# Mutating an antibody Fv against ISG20L2

The starting design is an antibody Fv that sits against a loop of the exonuclease domain of human ISG20L2 (UniProt Q9H9L3). All structures and changes in binding described here come from computation, not measurement.

Target sequence: PRKMVAIDCEMVGTGPKGHVSSLARCSIVNYNGDVLYDEYILPPCHIVDYRTRWSGIRKQHMVNATPFKIARGQILKILTGKIVVGHAIHNDFKALQYFHPKSLTRDTSHIPPLNRKADCPENATMSLKHLTKKLLNRDIQVGKSGHSSVEDAQATMELYKLVEVEWEEHLARNPP

Starting design: VH: QVQLVQSGAEVKKPGASVKVSCKASGYTFTSYYMHWVRQAPGQGLEWVGWINPYSGDTFYAQKFRGRVTMTRDTSISTAYMELSRLRSDDTAVYYCARSGTYYYESAPRFDPWGRGTLVTVSS VL: QAVLTQPPSVSGAPGQRVTISCTGSSSDIGLGYDVHWYQQLPGTAPKLLIYDNSNRPSGVPDRFSGSKSGTSASLAITGLQAEDEADYYCQSYDSSLEGWVFGGGTQLTVL

A model of the two together, with the target as the first chain:
Amino acid sequence: PRKMVAIDCEMVGTGPKGHVSSLARCSIVNYNGDVLYDEYILPPCHIVDYRTRWSGIRKQHMVNATPFKIARGQILKILTGKIVVGHAIHNDFKALQYFHPKSLTRDTSHIPPLNRKADCPENATMSLKHLTKKLLNRDIQVGKSGHSSVEDAQATMELYKLVEVEWEEHLARNPP
Amino acid sequence: QVQLVQSGAEVKKPGASVKVSCKASGYTFTSYYMHWVRQAPGQGLEWVGWINPYSGDTFYAQKFRGRVTMTRDTSISTAYMELSRLRSDDTAVYYCARSGTYYYESAPRFDPWGRGTLVTVSS
Amino acid sequence: QAVLTQPPSVSGAPGQRVTISCTGSSSDIGLGYDVHWYQQLPGTAPKLLIYDNSNRPSGVPDRFSGSKSGTSASLAITGLQAEDEADYYCQSYDSSLEGWVFGGGTQLTVL
């Protein structure tokens, strides 16, 4: 059986008017929620908008942050060959400039049985905060300091476990 | 109709540079990657690299790093590939091809392709 | 040099079935990446024929089909017609190269 990890990333604004989303933090946890990776990452270009209210990234975090190219190499080494769980995970992979096989990808924002457990429409896109509150009775992303990518990755893994058996069987019968 | 229209054939001497253009129409240029693929006469297809027209980010196949530069002009929906220090074995048809972004297509297919630009390198 | 291995040529008579194999490695097809197929008629650009292993774009007849298993993929053409005479390329993504990789191409001759 393949090993499974969960990932969450935080982005800052780069490029003209800060409209490009660039990776500034990445956290990866294993199946049990133990932290395998958690680093602040320095984008290769000037940060225009730290987006702190949502990202939790501040100027001081960038002082000793790992350069993007190095961090990306470290992250890809962890992800390759594993089942990777995330929430709206396309955005994380895009920020990493990384393809992961569809057959090894699990996106908790797009799993109908998970929505059903939360009494949500099966095809609706639900926020991580909403699903975590409904299904795990836990508040995440609390306050004005921004999100914690470790906390979010851990919540994502726990949510997936709620539907893991059903969804893995579904994917085996209906390969993506 | 989605179309990719490429610049005309080029004849160059060894050591020169060539810049090939690819003008996109019929879709939102900045929402898709643009790839360059070459095909030497009688040979197969060889991927050169991609550009993300939104951010300007590029990624080049190892063989071409240091000699290829990919750029774009979003105001005219046009991608460019420049290959420098040309050698006779760079003689090929150079195609542009569109692909989707990451995650939605786990190894995005190329659709459509431009008609190709023949670059001939001879003394 | 092609990363994915295809037979250099295949042939068949009209009405027959032919298959074209595409063999990769544990870092591309074997890691789970999808396979795409392109048809290249003489003197023309490649055209998408099969994507994501088995899907046909609009306008491609159902006598073209694709499959993938393990480190290999296969393109099947049934009811072979003279117009199918072309070069066929498979394509996938390779994680170790961080790039798109093509097969060497297969020349299909209709006898």

Numbering runs sequentially along each chain, following no antibody scheme. Heavy-chain Pro108 and light-chain Tyr33, Tyr93 and Trp100 gather around target Phe99. Light-chain Asp34 and Asp52 form salt bridges with target Lys102, as light-chain Glu98 does with target Arg72. Each round mutates the parent sequence, the best design so far.

## Round 1: heavy-chain Asp57→Leu/Glu105→Asp

Asp57→Leu/Glu105→Asp appears likely to be detrimental to predicted binding. In CDR-H2, Asp57 only grazes target Gln97, whereas leucine finds a hydrophobic partner in target Phe68. Position 105, in CDR-H3, stays peripheral. The light chain, however, loses its Glu98 salt bridge and Tyr93 packing, which may outweigh the gain.

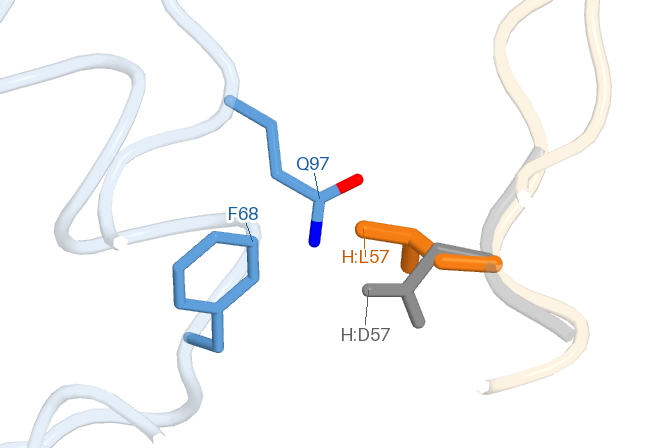
Heavy-chain Asp57→Leu, with the old binder overlaid on the new pose, the old side chain gray, the new orange, and target Phe68 and Gln97 blue. In every panel, a dashed line is a polar contact in that particular model; only those that persist from model to model count as bonds in the text.

## Round 2: heavy-chain Asp57→Phe/Phe59→Trp and light-chain Asp34→Glu

Carrying these mutations, the Fv is probably a weaker binder than the parent sequence, according to the prediction. Phe57 lies against target Phe68, Lys69, Arg72 and Gln97, and Trp59 newly reaches target Lys69. But the pose shifts, and light-chain positions 34 and 98 lose their salt bridges, perhaps too high a price for the aromatic packing.

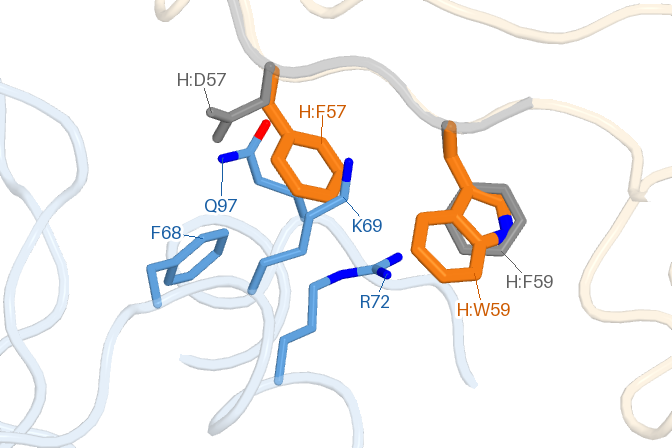
Heavy-chain Asp57→Phe/Phe59→Trp near target Phe68, Lys69, Arg72 and Gln97, with the old binder overlaid.

## Round 3: heavy-chain Ser55→Ala/Glu105→Asp/Ala107→Gly

In this variant, predicted recognition of the target is far poorer than in the parent sequence. Beforehand, Ser55 rests on target Val20, while the other two residues make little contact. The variant cannot be placed reliably on the target, so contacts offer no explanation.

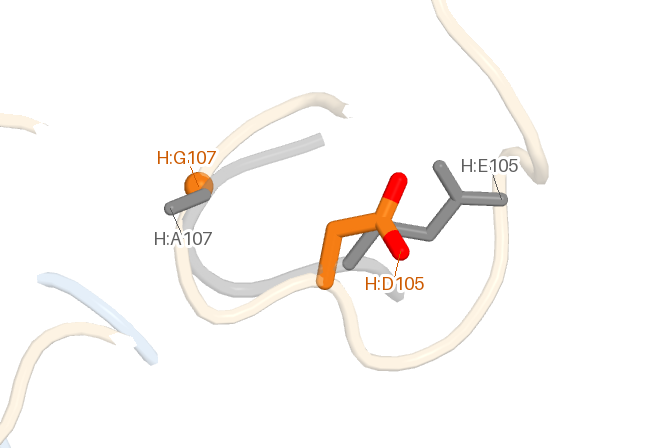
Heavy-chain Glu105→Asp/Ala107→Gly, with the old binder overlaid and no target residue near enough to draw.

## Round 4: heavy-chain Tyr33→Phe/Ala107→Gly and light-chain Asp52→Glu

Our model suggests that these mutations greatly enhance recognition of the target. Heavy-chain positions 33 and 107, previously without steady contacts, now brush target Phe99, and the longer light-chain Glu52 keeps the salt bridge to target Lys102. Such small changes hardly explain the gain. Glycine may let CDR-H3 settle more comfortably, but no mutation is isolated. All three carry forward.

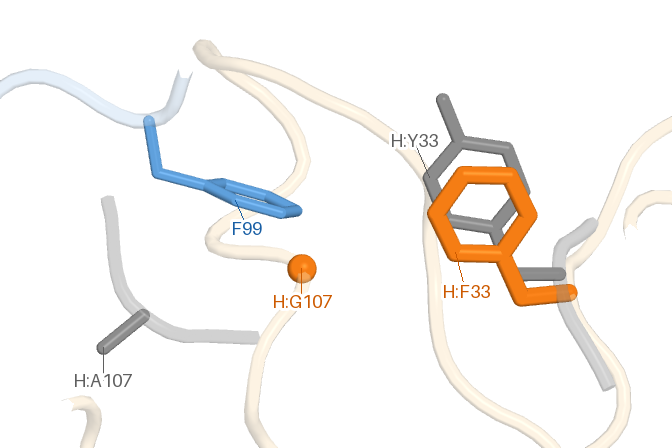
Heavy-chain Tyr33→Phe/Ala107→Gly beside target Phe99.

## Round 5: heavy-chain Thr101→Val

In the prediction, Thr101→Val renders the binder less sticky toward the target. Valine replaces a hydroxyl with a methyl and loses a faint contact with target Phe99. Since CDR-H2 actually gains hydrogen bonds, the contacts explain little; the hydroxyl may help shape CDR-H3.

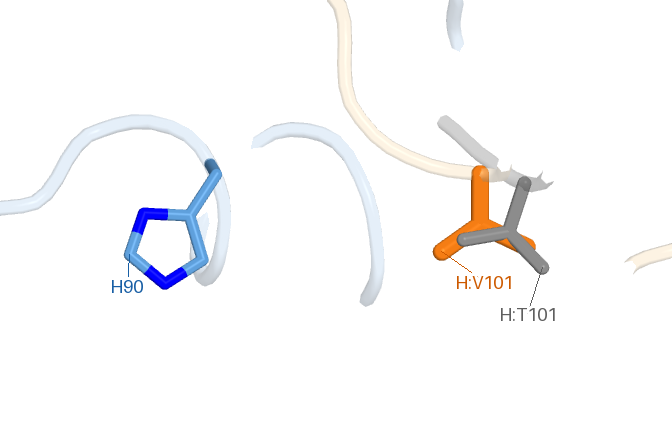
Heavy-chain Thr101→Val near target His90.

## Round 6: light-chain Glu52→Asp/Ser95→Tyr

The predicted effect of Glu52→Asp/Ser95→Tyr on binding is a severe impairment. In the parent sequence, Glu52 pairs with target Lys102 and Ser95 has no steady partner; the variant yields no trustworthy pose. Aspartate forms that salt bridge in the starting design, making the bulky tyrosine a suspect, though either mutation could be responsible.

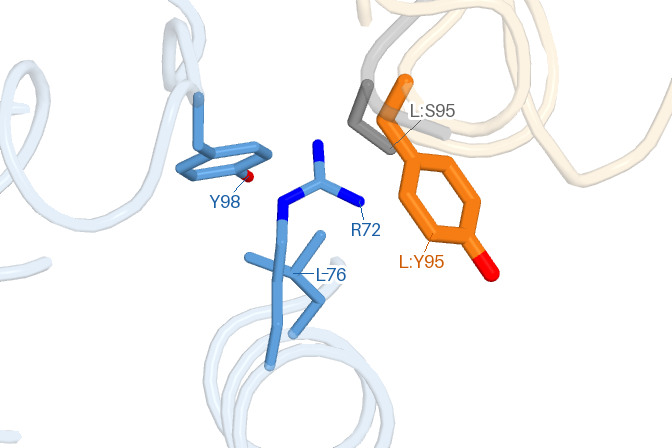
Light-chain Ser95→Tyr near target Arg72, Leu76 and Tyr98, with the old binder overlaid.

## Round 7: heavy-chain Phe33→Tyr/Ser55→Thr/Glu105→Asp

This combination appears highly detrimental to computed binding. Tyr33 presses more closely on target Phe99, Thr55 gains contact with target Val20, and position 105 remains unengaged. Heavy-chain Tyr102 loses its packing against target Lys94, which may contribute, but the contacts do not clearly account for so large a decline.

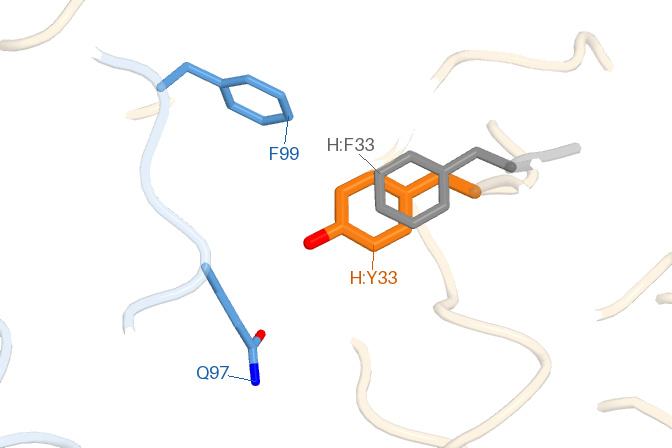
Heavy-chain Phe33→Tyr beside target Gln97 and Phe99.

## Round 8: heavy-chain Phe33→Tyr/Asp57→Phe

Carrying Phe33→Tyr/Asp57→Phe, the Fv is predicted to be a far stronger binder than the parent sequence. Where Asp57 merely skims target Gln97, Phe57 covers target Phe68, Lys69 and Arg72. A ring suits this helical patch, because lysine and arginine offer long aliphatic stems as well as charges. Tyr33 now rests on target Gln97, and heavy-chain Tyr54 on target Thr14.

Both mutations carry forward. Each also occurs in an earlier, rejected combination, a reminder that a group's outcome need not apply to its members.

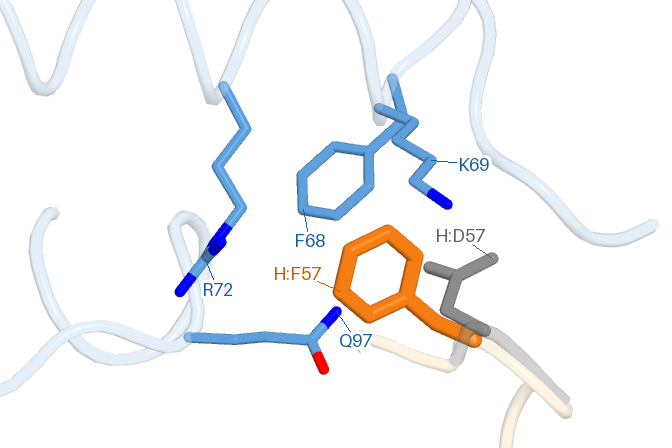
Heavy-chain Asp57→Phe near target Phe68, Lys69, Arg72 and Gln97, with the old binder overlaid.

## Round 9: heavy-chain Ser55→Thr/Phe57→Leu

In this variant, modelled recognition is about equal to that of the parent sequence. Leu57 retains target Phe68 and Lys69 while trading Arg72 for Pro44, and Thr55 settles against target Cys45. Heavy-chain Asn52 and Tyr54 lose hydrogen bonds, but the Thr58 backbone gains one to target Lys69. These changes seem to cancel, and the parent sequence stays.

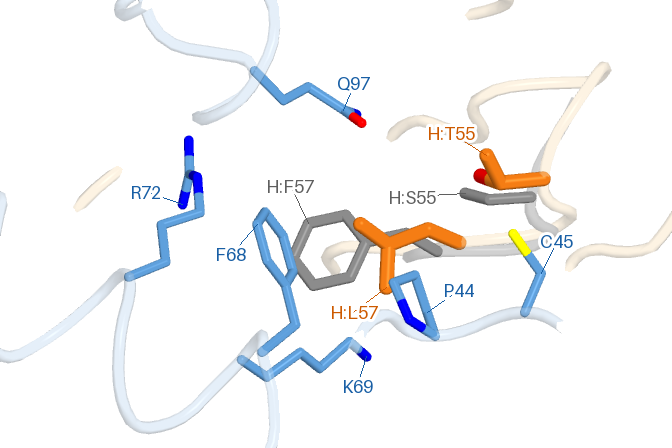
Heavy-chain Ser55→Thr/Phe57→Leu among target Pro44, Cys45, Phe68, Lys69 and Arg72.

## Round 10: heavy-chain Tyr33→Phe/Phe57→Leu/Thr58→Glu

Our model suggests that these mutations do not appreciably affect recognition. Phe33 meets target Gln97 as tyrosine does, and Leu57 again covers target Pro44, Phe68 and Lys69. Position 58 goes from grazing that lysine to hydrogen-bonding it through the backbone. None is retained, but position 57 seems to tolerate an aliphatic side chain here.

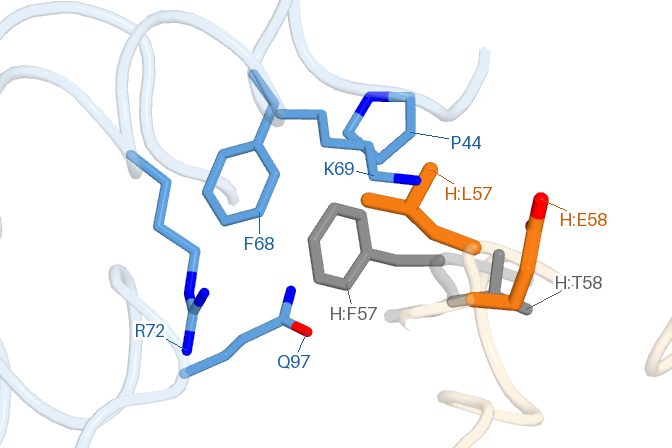
Heavy-chain Phe57→Leu/Thr58→Glu near target Pro44, Phe68, Lys69 and Arg72.

## Round 11: heavy-chain Gly107→Val

As modelled, Gly107→Val renders the binder far less sticky toward the target. Either residue only brushes target Phe99, but heavy-chain Tyr33 and Asn52 lose their packing against target Gln97, and heavy-chain Tyr54 against target Thr14. The branched valine may constrain CDR-H3 and displace neighbouring loops.

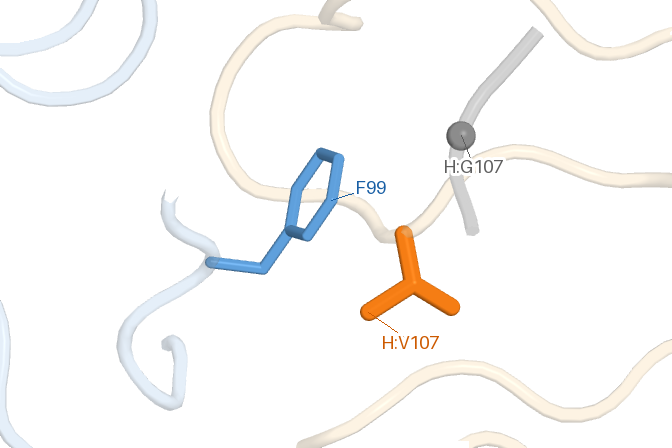
Heavy-chain Gly107→Val beside target Phe99.

## Round 12: heavy-chain Thr58→Glu and light-chain Asp34→Glu

The expected effect of this pair on binding is a slight improvement. Glu58, like threonine, scarcely reaches target Lys69, though its negative charge may suit that basic neighbourhood. Light-chain position 34 exchanges its salt bridge with target Lys102 for a hydrogen bond to that residue's backbone. Neither mutation can be credited alone, and both carry forward.

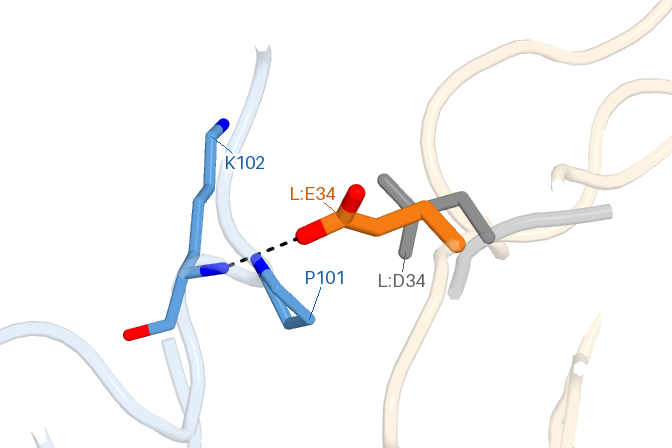
Light-chain Asp34→Glu beside target Pro101 and Lys102.

## Round 13: heavy-chain Tyr54→His/Ser55→Thr/Glu105→Asp

This combination appears largely inconsequential for predicted binding. The smaller His54 keeps target Val20 but gives up tyrosine's other contacts, including hydrogen bonds to target Thr14 and the Gly15 backbone. In possible compensation, Thr55 meets target Cys45, and the previously idle position 105 forms a salt bridge with target Lys94. The parent sequence stays.

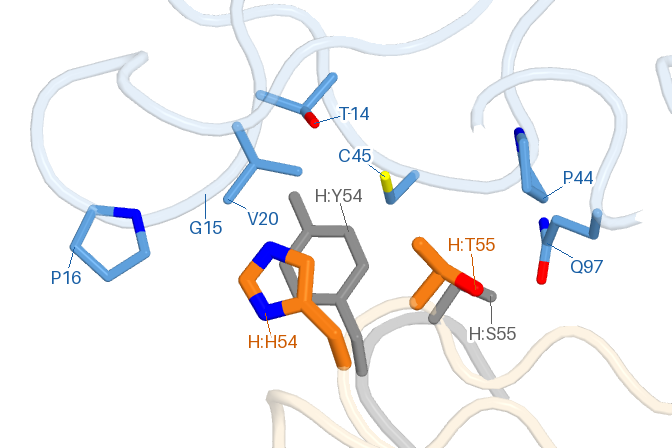
Heavy-chain Tyr54→His/Ser55→Thr among target Thr14, Gly15, Val20 and Cys45.

## Round 14: heavy-chain Tyr103→Met

Carrying Tyr103→Met, the Fv is expected to be a weaker binder than the parent sequence. Methionine still lies against target His90, Phe99 and Lys102 but loses tyrosine's hydrogen bond to the target His100 backbone, and CDR-H2 contacts rearrange. Flexible hydrophobic bulk seems an incomplete substitute for a rigid ring bearing a hydroxyl.

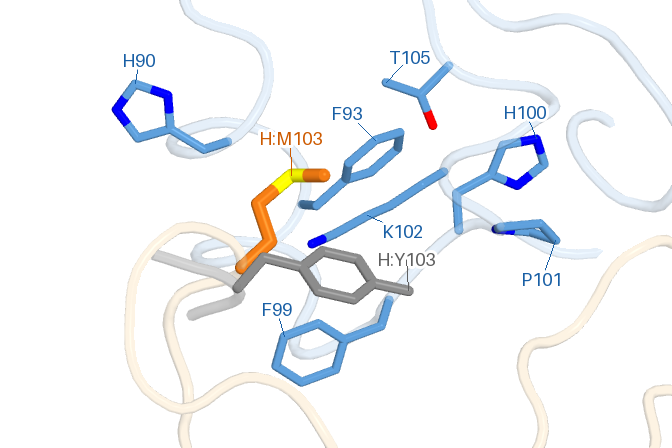
Heavy-chain Tyr103→Met among target His90, Phe99, His100 and Lys102.

## The resulting design

The best design overall comes from round 12: VH: QVQLVQSGAEVKKPGASVKVSCKASGYTFTSYYMHWVRQAPGQGLEWVGWINPYSGFEFYAQKFRGRVTMTRDTSISTAYMELSRLRSDDTAVYYCARSGTYYYESGPRFDPWGRGTLVTVSS VL: QAVLTQPPSVSGAPGQRVTISCTGSSSDIGLGYEVHWYQQLPGTAPKLLIYENSNRPSGVPDRFSGSKSGTSASLAITGLQAEDEADYYCQSYDSSLEGWVFGGGTQLTVL

It carries heavy-chain Asp57→Phe/Thr58→Glu/Ala107→Gly and light-chain Asp34→Glu/Asp52→Glu, with heavy-chain position 33 back at tyrosine. Its interface is confidently modelled, and its predicted binding is far better than that of the starting design.

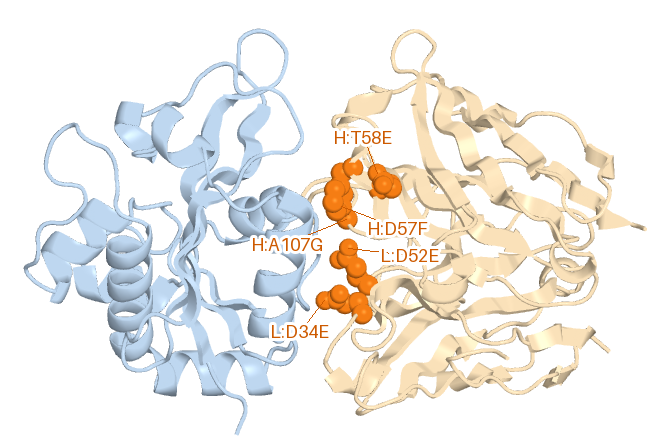
The final complex, with the target pale blue, the binder pale orange and side chains that differ from the start as orange spheres.

## What this target wants from a binder

The predictions favor a largely aromatic heavy-chain surface. Position 57 calls for phenylalanine, or perhaps leucine, against target Phe68 and Lys69. Heavy-chain Tyr33, Trp50 and the hydrogen-bonding Asn52 surround target Gln97, while heavy-chain Tyr54 reaches target Thr14 and Val20. In CDR-H3, Tyr102, Tyr103 and Tyr104 cover target His90, and Tyr103 joins Pro108 against target Phe99.

In the light chain, they favor Tyr33 against target Tyr98 and Pro101, and acidic residues at positions 34 and 52 beside target Lys102.

They disfavor valine in place of heavy-chain Gly107 or Thr101, although both residues scarcely meet the target, and methionine in place of heavy-chain Tyr103. Added packing also seems a poor bargain when existing salt bridges are lost along with it.